The target is the 5'-deoxynucleotidase YBR242W from Saccharomycetaceae.

Target sequence: MTATITNKKSCSGSVEAGKTRLTTEWKPESQVPQYVKNELSKPHPNYILAFLNVVQQLKIQRRTGYLDLGIKECESISDHMYRLSIITMLIKDSRVNRDKCVRIALVHDIAESLVGDITPVDPIGKEEKHRREWETIKYLCNALIKPYNEIAAKEIMDDWLAYENVTSLEARYVKDIDKYEMLVQCFEYEREYKGTKNFDDFFGAVASIKTDEVKGWTSDLVVQRQKYFADLTQSITK

Starting minibinder sequence: MRSRKSNAGLFSHISWDDVRSPEGFLRYLRMMIRKGASDETLENFTRNFAASSGLVTEDEAFDEYRAAL

In silico complex, binder last:
């Protein structure tokens, strides 16, 4: 009569015991929307649409740090990646191939479409984070892109690896500009909220910026921000 | 209003690049303590620093954590 207990027990038991520390490896397929899996099971899948449907997640996932500070309708992950890419077009350093920077910036966070953002405060270590992201990049490139365009699949994978491993000056610039874009956005929110929200803790990232050109941009931003808060304090305490 | 993803949310801006040195670790650790981060958050951070940096053992990193409390 209750033979269905096996199904129920299996589902809940494995998730529960799965804290699983030991039993089930995370797979990118587990995060793919069911309607995309349905498309991929057809005799002639539309691989372009399947890939775009996964990338959609970057357009709707909000940047969590901003949400926690009460920024309503904050930017998505893709909004960040877009402005990052625009900023890379502005690099003056003649040693840099800016077109390569644009490409790296556009794909650097693409694995978050299925992995989400794993940070140093999560119970997941850096090696497992890298494994999940690498498995996701392999899935996106080999299962979704390569069946349609093998050259694009290889180029996207190579650009992501360049960012992940910081194998070039272009990748170093993208890492620095990733932090700079965040700081620009923080200050824009501080202005929008008229100084009632403060992102001082985010500005610790200044210490991680390595390239001279981006350090210069960041210094100018910090100076302008310091003046904004100084003027605001005078206005309030008058 | 935010449901916490598998982390503290308020600290999700901390990158793995930021915790590669003892100085970066201590700076963020002290900030998180001031902001009232949970013991679980602080312990995850401490463990992840030791494992990813290779500069200290887990025990040594936890000694620093306990000293900062």
């Amino acid at each position: 009569m209750t033979a269905t207990i096996t199904n129920k027990k299996s589902c809940s038991g494995s998730v529960e015991a799965g804290k699983t520390r030991l039993t089930t490896e995370w797979k990118p397929e587990s995060q793919v929307p069911q309607y995309v899996k349905n498309e991929l099971s057809k005799p002639h899948p539309n691989y372009i649409l399947a890939f775009l449907n996964v990338v959609q997640q970057l357009k709707i996932q909000r940047r969590t740090g901003y949400l926690d500070l009460g920024i309503k309708e904050c930017e998505s992950i893709s909004d960040h990646m877009y402005r990052l890419s625009i900023i890379t077009m502005l690099i003056k350093d003649s040693r840099v191939n800016r077109d390569k920077c644009v490409r790296i910036a556009l794909v650097h966070d693409i694995a978050e479409s299925l992995v989400g953002d794993i940070t140093p405060v999560d119970p997941i270590g850096k090696e497992e984070k890298h494994r999940r992201e690498w498995e996701t990049i392999k899935y996106l490139c080999n299962a979704l892109i390569k069946p349609y365009n093998e050259i694009a699949a290889k180029e996207i994978m190579d650009d992501w690896l360049a960012y992940e491993n910081v194998t070039s000056l272009e990748a170093r610039y993208v890492k620095d500009i990733d932090k700079y874009e965040m700081l620009v956005q923080c200050f824009e929110y501080e202005r929008e909220y008229k100084g009632t929200k403060n992102f001082d803790d985010f500005f610790g990232a200044v210490a991680s910026i390595k390239t001279d050109e981006v350090k210069g941009w960041t210094s100018d931003l910090v100076v302008q921000r310091q003046k904004y808060f100084a003027d605001l304090t005078q206005s309030i305490t008058k | 209003m935010r449901s916490r993803k598998s982390n503290a949310g308020l600290f999700s801006h901390i990158s793995w690049d930021d915790v590669r040195s003892p100085e970066g670790f201590l700076r963020y650790l002290r900030m998180m303590i001031r902001k009232g981060a949970s013991d679980e958050t602080l312990e995850n951070f401490t463990r992840n620093f030791a494992a990813s940096s290779g500069l200290v053992t887990e025990d040594e990193a936890f000694d620093e954590y306990r000293a900062a409390l």

All structures and effects on binding are computed rather than measured, and reflect how a structure prediction model judges the interface.

## Variant 1

The starting design receives Ile14Leu, Asp17Leu, Val19Tyr and Asn48Tyr. Loop residue Ile14 grazes target Thr119–Val121. In helix 1, Asp17 forms a salt bridge with target Lys179 and Val19 rests against target Pro120. In helix 3, Asn48 hydrogen-bonds to the target backbone at Pro120 and Asp122.

The variant is predicted to bind far worse and cannot be placed reliably on the target. Lost polar bonds or crowding by the tyrosines could be responsible. The starting sequence remains the working design.

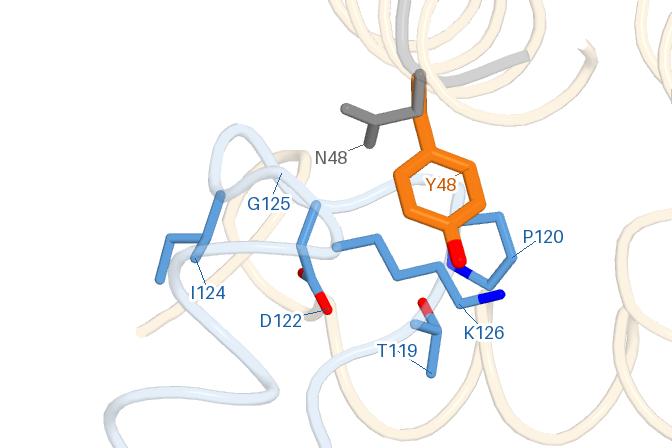
Asn48Tyr, overlaid on the earlier pose near target Pro120 and Asp122, with the old side chain gray, the new one orange and target residues blue. Here and below, any dashes link polar atoms that lie close in one sampled model; some don't hold up in repeat predictions, and the text doesn't count them.

## Variant 2

Ser15Ala and Val19Glu are combined with Arg27His and Met31Val in helix 2. On the target, Ser15 lightly contacts Pro120 and Lys179, Val19 meets Pro120, Arg27 grazes Gly204 and Ala207, and Met31 lies against Asp201.

The set is predicted to be very damaging, leaving no dependable binding mode. A charge beside the nonpolar proline ring may contribute, although no replacement is isolated.

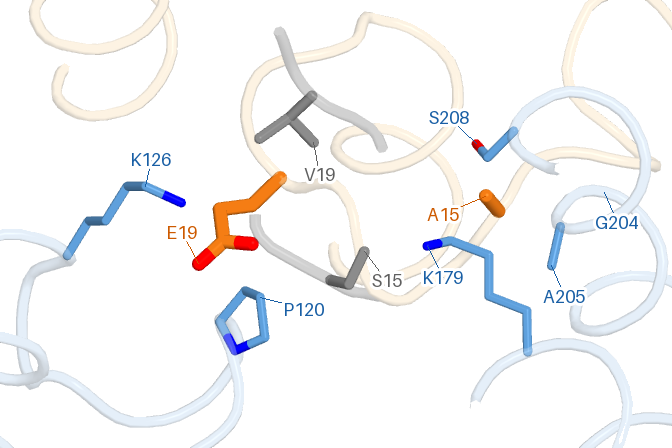
Val19Glu and Ser15Ala, with target Pro120, Lys126 and Lys179.

## Variant 3

This variant carries Trp16Met, Asp18His, Tyr28Gln and Lys35Thr. Trp16, in helix 1, hydrogen-bonds to the backbone of target Ile118 and nestles among target Thr119, Pro120, Gly125, Lys126 and Lys129. Asp18 hydrogen-bonds to target Ser208. In helix 2, Tyr28 skims target Asp201, Gly204 and Ala205, while Lys35 forms a salt bridge with that aspartate.

The modelled interaction gets much weaker, and the binder's placement becomes uncertain. Losing the broad indole ring together with polar contacts elsewhere probably removes too much support.

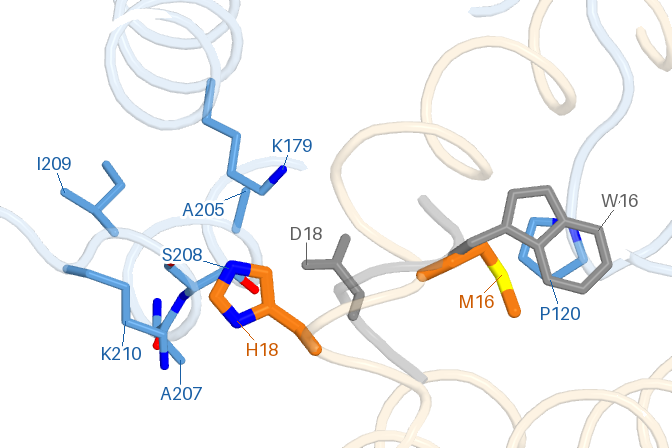
Trp16Met and Asp18His, overlaid on the earlier pose with target Pro120, Lys179 and Ser208.

## Variant 4

Lys5Phe changes a residue in the binder's N-terminal loop that has no persistent target contact.

The replacement is predicted to be harmful. Phenylalanine finds no lasting partner either, so the contacts do not explain the result.

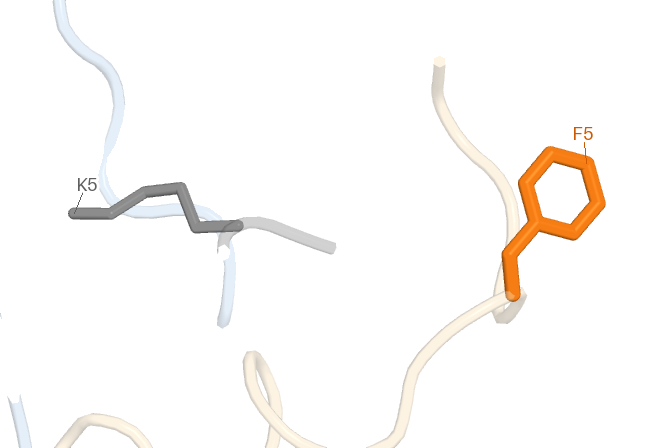
Lys5Phe, with the old binder overlaid on the new pose and no target residue close enough to draw.

## Variant 5

Lys5Tyr replaces the same unengaged lysine with a hydroxyl-bearing ring.

The variant is predicted to bind worse. The binder shifts, although tyrosine makes no stable target contact. Both aromatic replacements remove a positive charge and a flexible side chain, either of which might matter indirectly.

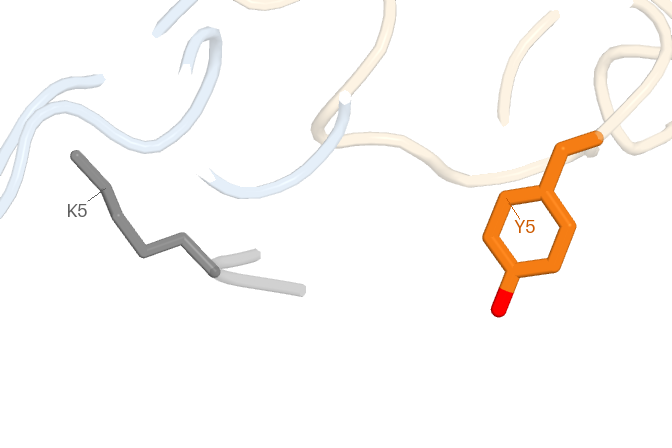
Lys5Tyr, with the old binder overlaid on the new pose and no target residue within drawing range.

## Variant 6

His13Phe alters a binder loop residue that lies against target Asp201 and Phe202 and hydrogen-bonds to the Asp201 backbone.

The modelled interaction gets stronger, and this becomes the working design. The binder repositions, with Phe13 keeping both neighbours but giving up the hydrogen bond. A nonpolar ring plausibly suits target Phe202 better than the polar imidazole, which is costlier to remove from water.

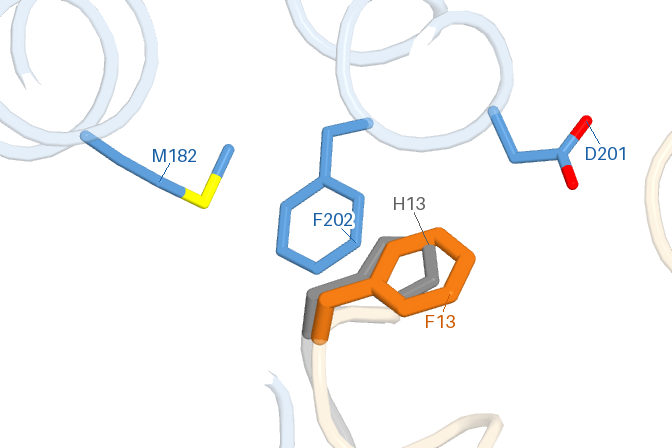
His13Phe beside target Met182, Asp201 and Phe202.

## Variant 7

Ala8Asp, Ser12Glu and Ile14Glu in the binder loop accompany Tyr28Leu. Ser12 hydrogen-bonds to target Thr64 and the Gly65 backbone. The others only brush the target: Ala8 at Val121 and Asp122, Ile14 at Thr119–Val121, and Tyr28 at Asp201, Gly204 and Ala205.

The combination is predicted to be severely harmful, and no reliable complex emerges. The added carboxylates may be repelled by nearby target aspartates, and glutamate may be too long for the serine site.

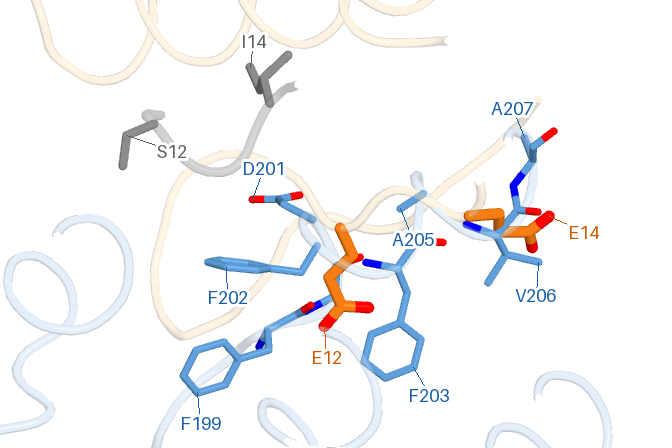
Ser12Glu and Ile14Glu, overlaid on the earlier pose with target Asp200, Asp201 and Phe202.

## Variant 8

The replacements are Phe13Trp, Ser15Asp, Lys35Arg and Asp39Pro. In the working design, Phe13 contacts target Asp201 and Phe202, Ser15 hydrogen-bonds to target Lys179, and Lys35 pairs with target Asp201. Asp39, in helix 3, has no regular target partner.

Binding is predicted to be worse. Trp13 and Arg35 retain their predecessors' contacts, and Asp15 forms a salt bridge with target Lys179. However, binder Asp17 switches from that lysine to target Lys175, and binder Leu10 loses its backbone hydrogen bond to target Asp68. The new salt bridge thus appears to displace an existing one, though the cost cannot be assigned to a single change.

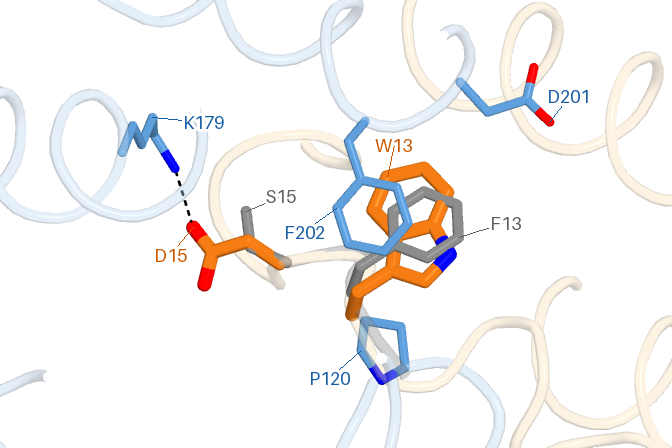
Phe13Trp and Ser15Asp, with target Lys179, Asp201 and Phe202.

## Variant 9

Gly9Ala, Trp16Phe, Gly24Ala and Ser52Asp are made together. Gly9 grazes target Thr64, Gly65 and Asp68, while Trp16 occupies its site between target Ile118 and Lys129. Gly24, in helix 2, makes no lasting target contact, and Ser52, in helix 3, touches target Lys126.

The set is predicted to be tolerated, with no clear gain, and is not retained. Phe16 fills the tryptophan site without its hydrogen bond, and Asp52 bonds to the backbone of target Lys126. Binder Ile14 takes over from Val19 against target Pro120, and binder Asp17 loses target Lys179. Aromatic packing may be the main requirement at position 16.

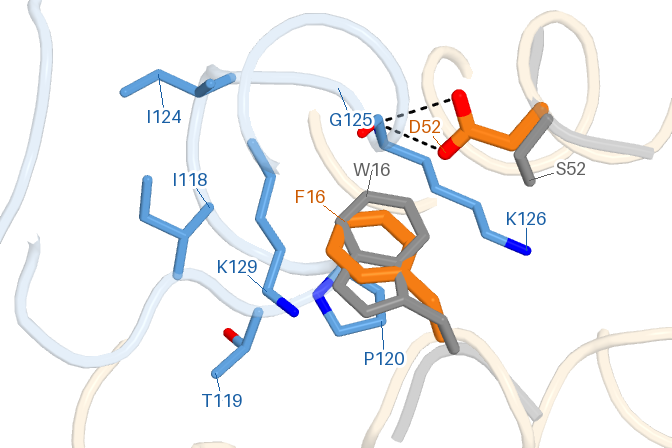
Trp16Phe and Ser52Asp among target Ile118, Pro120, Lys126 and Lys129.

## Variant 10

Leu10Ala shortens a binder loop residue that leans on target Asp68 and makes a backbone hydrogen bond to it.

The change is predicted to be harmless but brings no advantage, so the working design stands. Ala10 only skims target Asp68 and Leu69, while binder Ala8 settles against target Val121, possibly compensating.

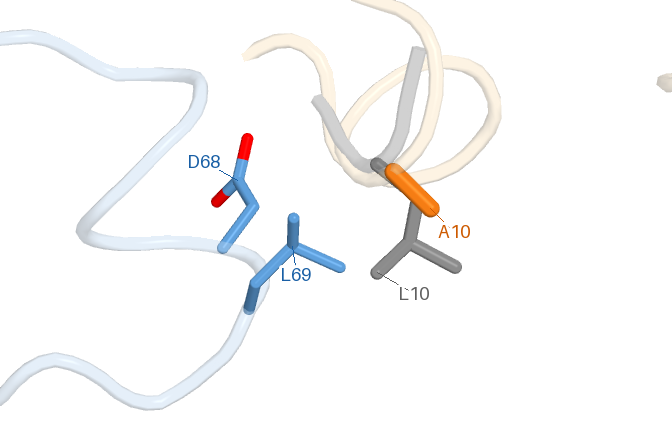
Leu10Ala beside target Asp68 and Leu69.

## Variant 11

Asp17Leu, now on its own, replaces the helix 1 residue that rests against target Lys179 and forms a salt bridge with it.

The variant is predicted to bind far worse, with no trustworthy placement. Variant 9 loses this salt bridge without an overall penalty, so the bridge alone is an incomplete explanation. A hydrophobic side chain may fit poorly near target Lys175 and Lys179, which could also contribute to the result for variant 1.

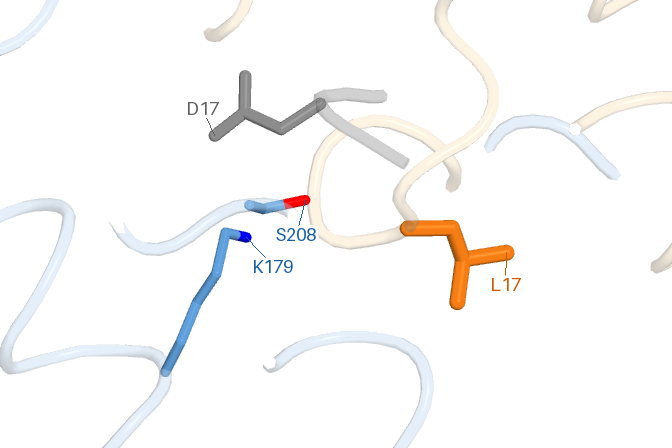
Asp17Leu, overlaid on the earlier pose with target Lys179 and Ser208.

## Variant 12

Leu10Lys, Ser12Ala, Asp18Leu and Tyr28Phe are combined. Leu10 contacts target Asp68, Ser12 hydrogen-bonds to target Thr64 and Gly65, Asp18 bonds to target Ser208, and Tyr28 lightly meets target Asp201, Gly204 and Ala205.

The modelled interaction gets much weaker. The binder moves, and the hydrogen bonds from positions 10, 12, 15 and 18 disappear, as does the contact of Val19 with target Pro120. Leu18, Phe28 and Ala8 now press against target Phe202, Asp201 and Val121, respectively. This packing apparently cannot substitute for the directional polar bonds.

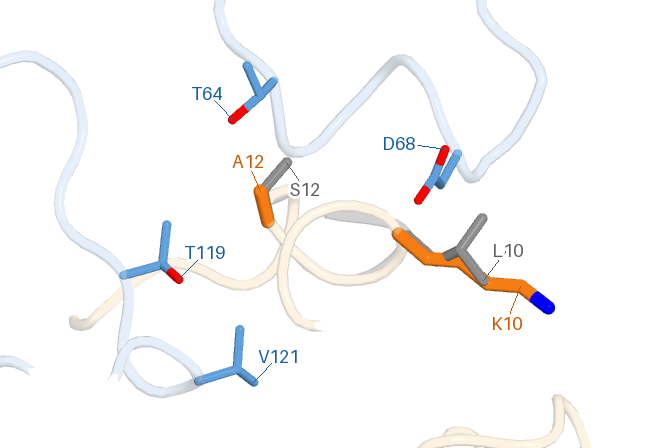
Ser12Ala and Leu10Lys near target Thr64 and Asp68, with the old binder overlaid on the new pose.

## Variant 13

Gly9Ala and Trp16Phe are joined by Leu10Arg and Thr41Val. Gly9 and Leu10 sit by target Asp68, Trp16 bonds to the target Ile118 backbone, and Thr41, in helix 3, contacts target Val121.

Predicted binding is essentially unchanged, and the working design is kept. Arg10 and Phe16 retain packing contacts but lack the earlier hydrogen bonds, and Val41 stays against target Val121. As in variant 9, binder Asp17 and Val19 lose their partners, suggesting that the smaller ring is accommodated with some adjustment of helix 1.

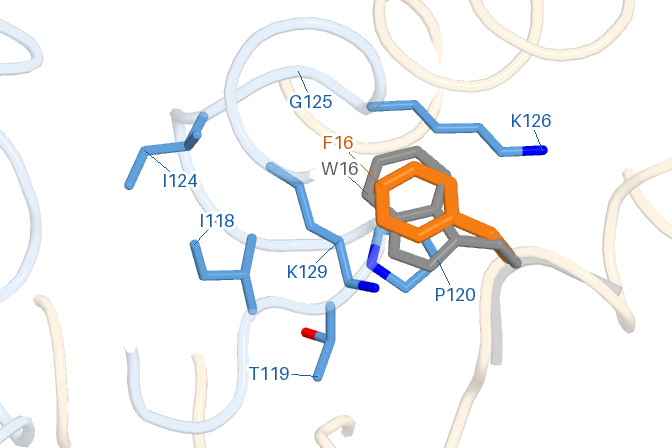
Trp16Phe among target Thr119, Pro120, Lys126 and Lys129.

## Variant 14

Phe13His is combined with Asp18Tyr, Tyr28Phe and Met31Arg. Phe13, Met31 and, more loosely, Tyr28 gather around target Asp201, with Phe13 also meeting target Phe202. Asp18 hydrogen-bonds to target Ser208.

Together these are predicted to be highly damaging, and the binding mode is unresolved. Restoring histidine undoes the advantageous change of variant 6. Every variant that replaces Asp18 or Met31 also fares very poorly, although neither is changed alone.

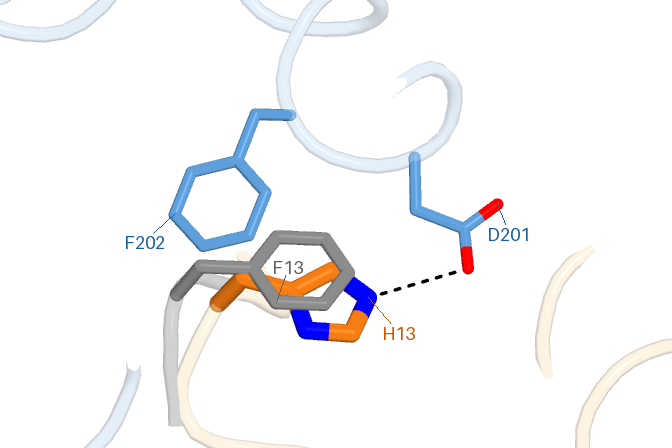
Phe13His beside target Asp201 and Phe202.

## Variant 15

Gly9Ala and Thr41Val now accompany Ser21Thr and Pro22Glu. Gly9 brushes target Thr64, Gly65 and Asp68, and Thr41 touches target Val121. Ser21 and Pro22, where helix 2 begins, have no persistent target contacts.

The set is predicted to be advantageous, and all four replacements enter the working design. Ala9 remains peripheral, Val41 keeps the contact with target Val121, and binder Leu10 loses its backbone hydrogen bond. Valine may suit its nonpolar neighbour, and alanine may stiffen the loop. Both also occur in variant 13 without net gain, however, so the source of the benefit is uncertain.

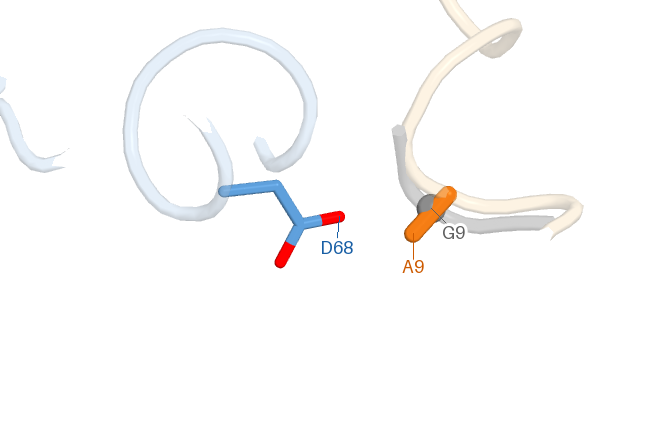
Gly9Ala beside target Asp68.

## Variant 16

Phe45Met replaces a helix 3 ring that lies across target Pro120 and Val121.

The replacement is predicted to be very harmful. Met45 reaches only Val121. Binder Ser15 and Asp18 also lose their bonds to target Lys179, and Trp16 loses contact with target Gly125. The rigid ring probably seats the target loop in a way that flexible methionine cannot, supporting contacts elsewhere.

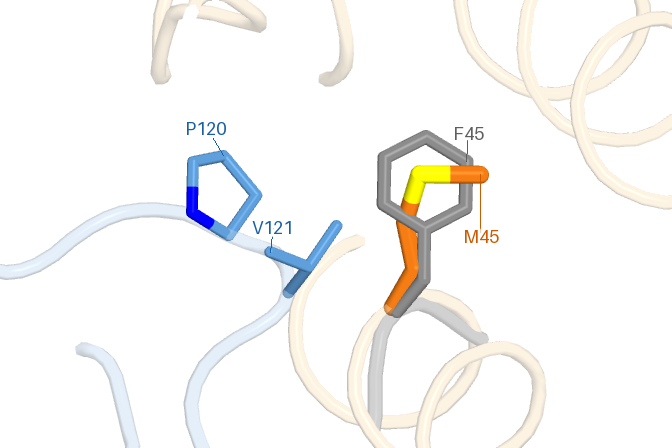
Phe45Met beside target Pro120 and Val121.

## Variant 17

The replacements are Leu10Ala, Arg20Glu, Ser53Thr and Glu64Arg. Leu10 rests against target Asp68, and Arg20, in helix 1, lies near the likewise positive target Lys126. Ser53 in helix 3 and Glu64 in helix 4 lack stable target contacts.

The variant is predicted to bind better and becomes the working design. Ala10 makes a backbone hydrogen bond to target Asp68, while the other new residues have no lasting target partners. Relief of charge repulsion at position 20 is a plausible reason, since Leu10Ala alone is neutral in variant 10, but Arg20Glu is not tested separately.

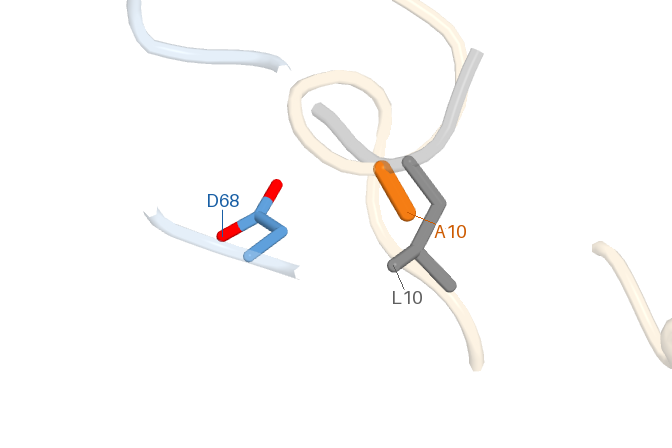
Leu10Ala beside target Asp68.

## What the predictions favor

Variant 17 is the best design overall, with a confidently modelled interface, and is predicted to bind far better than the start. It carries Gly9Ala, Leu10Ala, His13Phe, Arg20Glu, Ser21Thr, Pro22Glu, Thr41Val, Ser53Thr and Glu64Arg.

Final sequence: MRSRKSNAAAFSFISWDDVETEEGFLRYLRMMIRKGASDEVLENFTRNFAASTGLVTEDEAFDRYRAAL

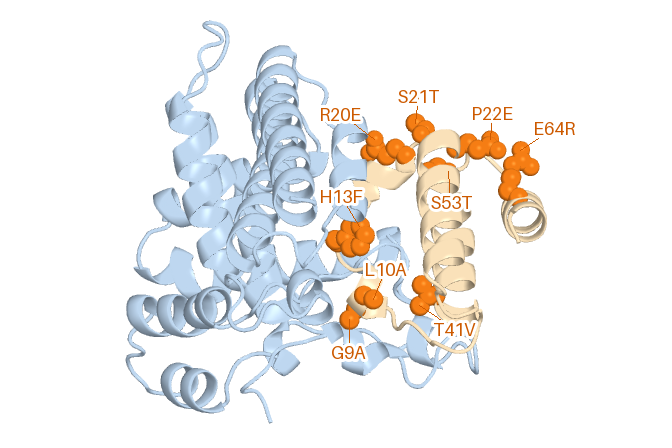
The final complex, with the target pale blue, the binder pale orange and side chains that differ from the start as orange spheres.

The predictions favor a nonpolar cradle for target Pro120 and Val121, supplied by binder Phe11, Val19, Met32, Val41 and Phe45. The amides of binder Asn44 and Asn48 hold the same loop's backbone, and an aromatic residue at position 16 lies alongside it. Phenylalanine is preferred to histidine at binder position 13, against target Phe202.

Around this core, the favored designs keep a small hydrogen-bonding Ser12 by target Thr64, acidic Asp17 and Asp18 by target Lys179, and Met31 and positive Lys35 by target Asp201. Single replacements argue against methionine at binder position 45, leucine at 17, and phenylalanine or tyrosine at 5. More tentatively, the combined replacements argue against crowding the binder's N-terminal loop with acids, trading polar bonds for hydrophobic bulk, or placing a positive charge beside target Lys126.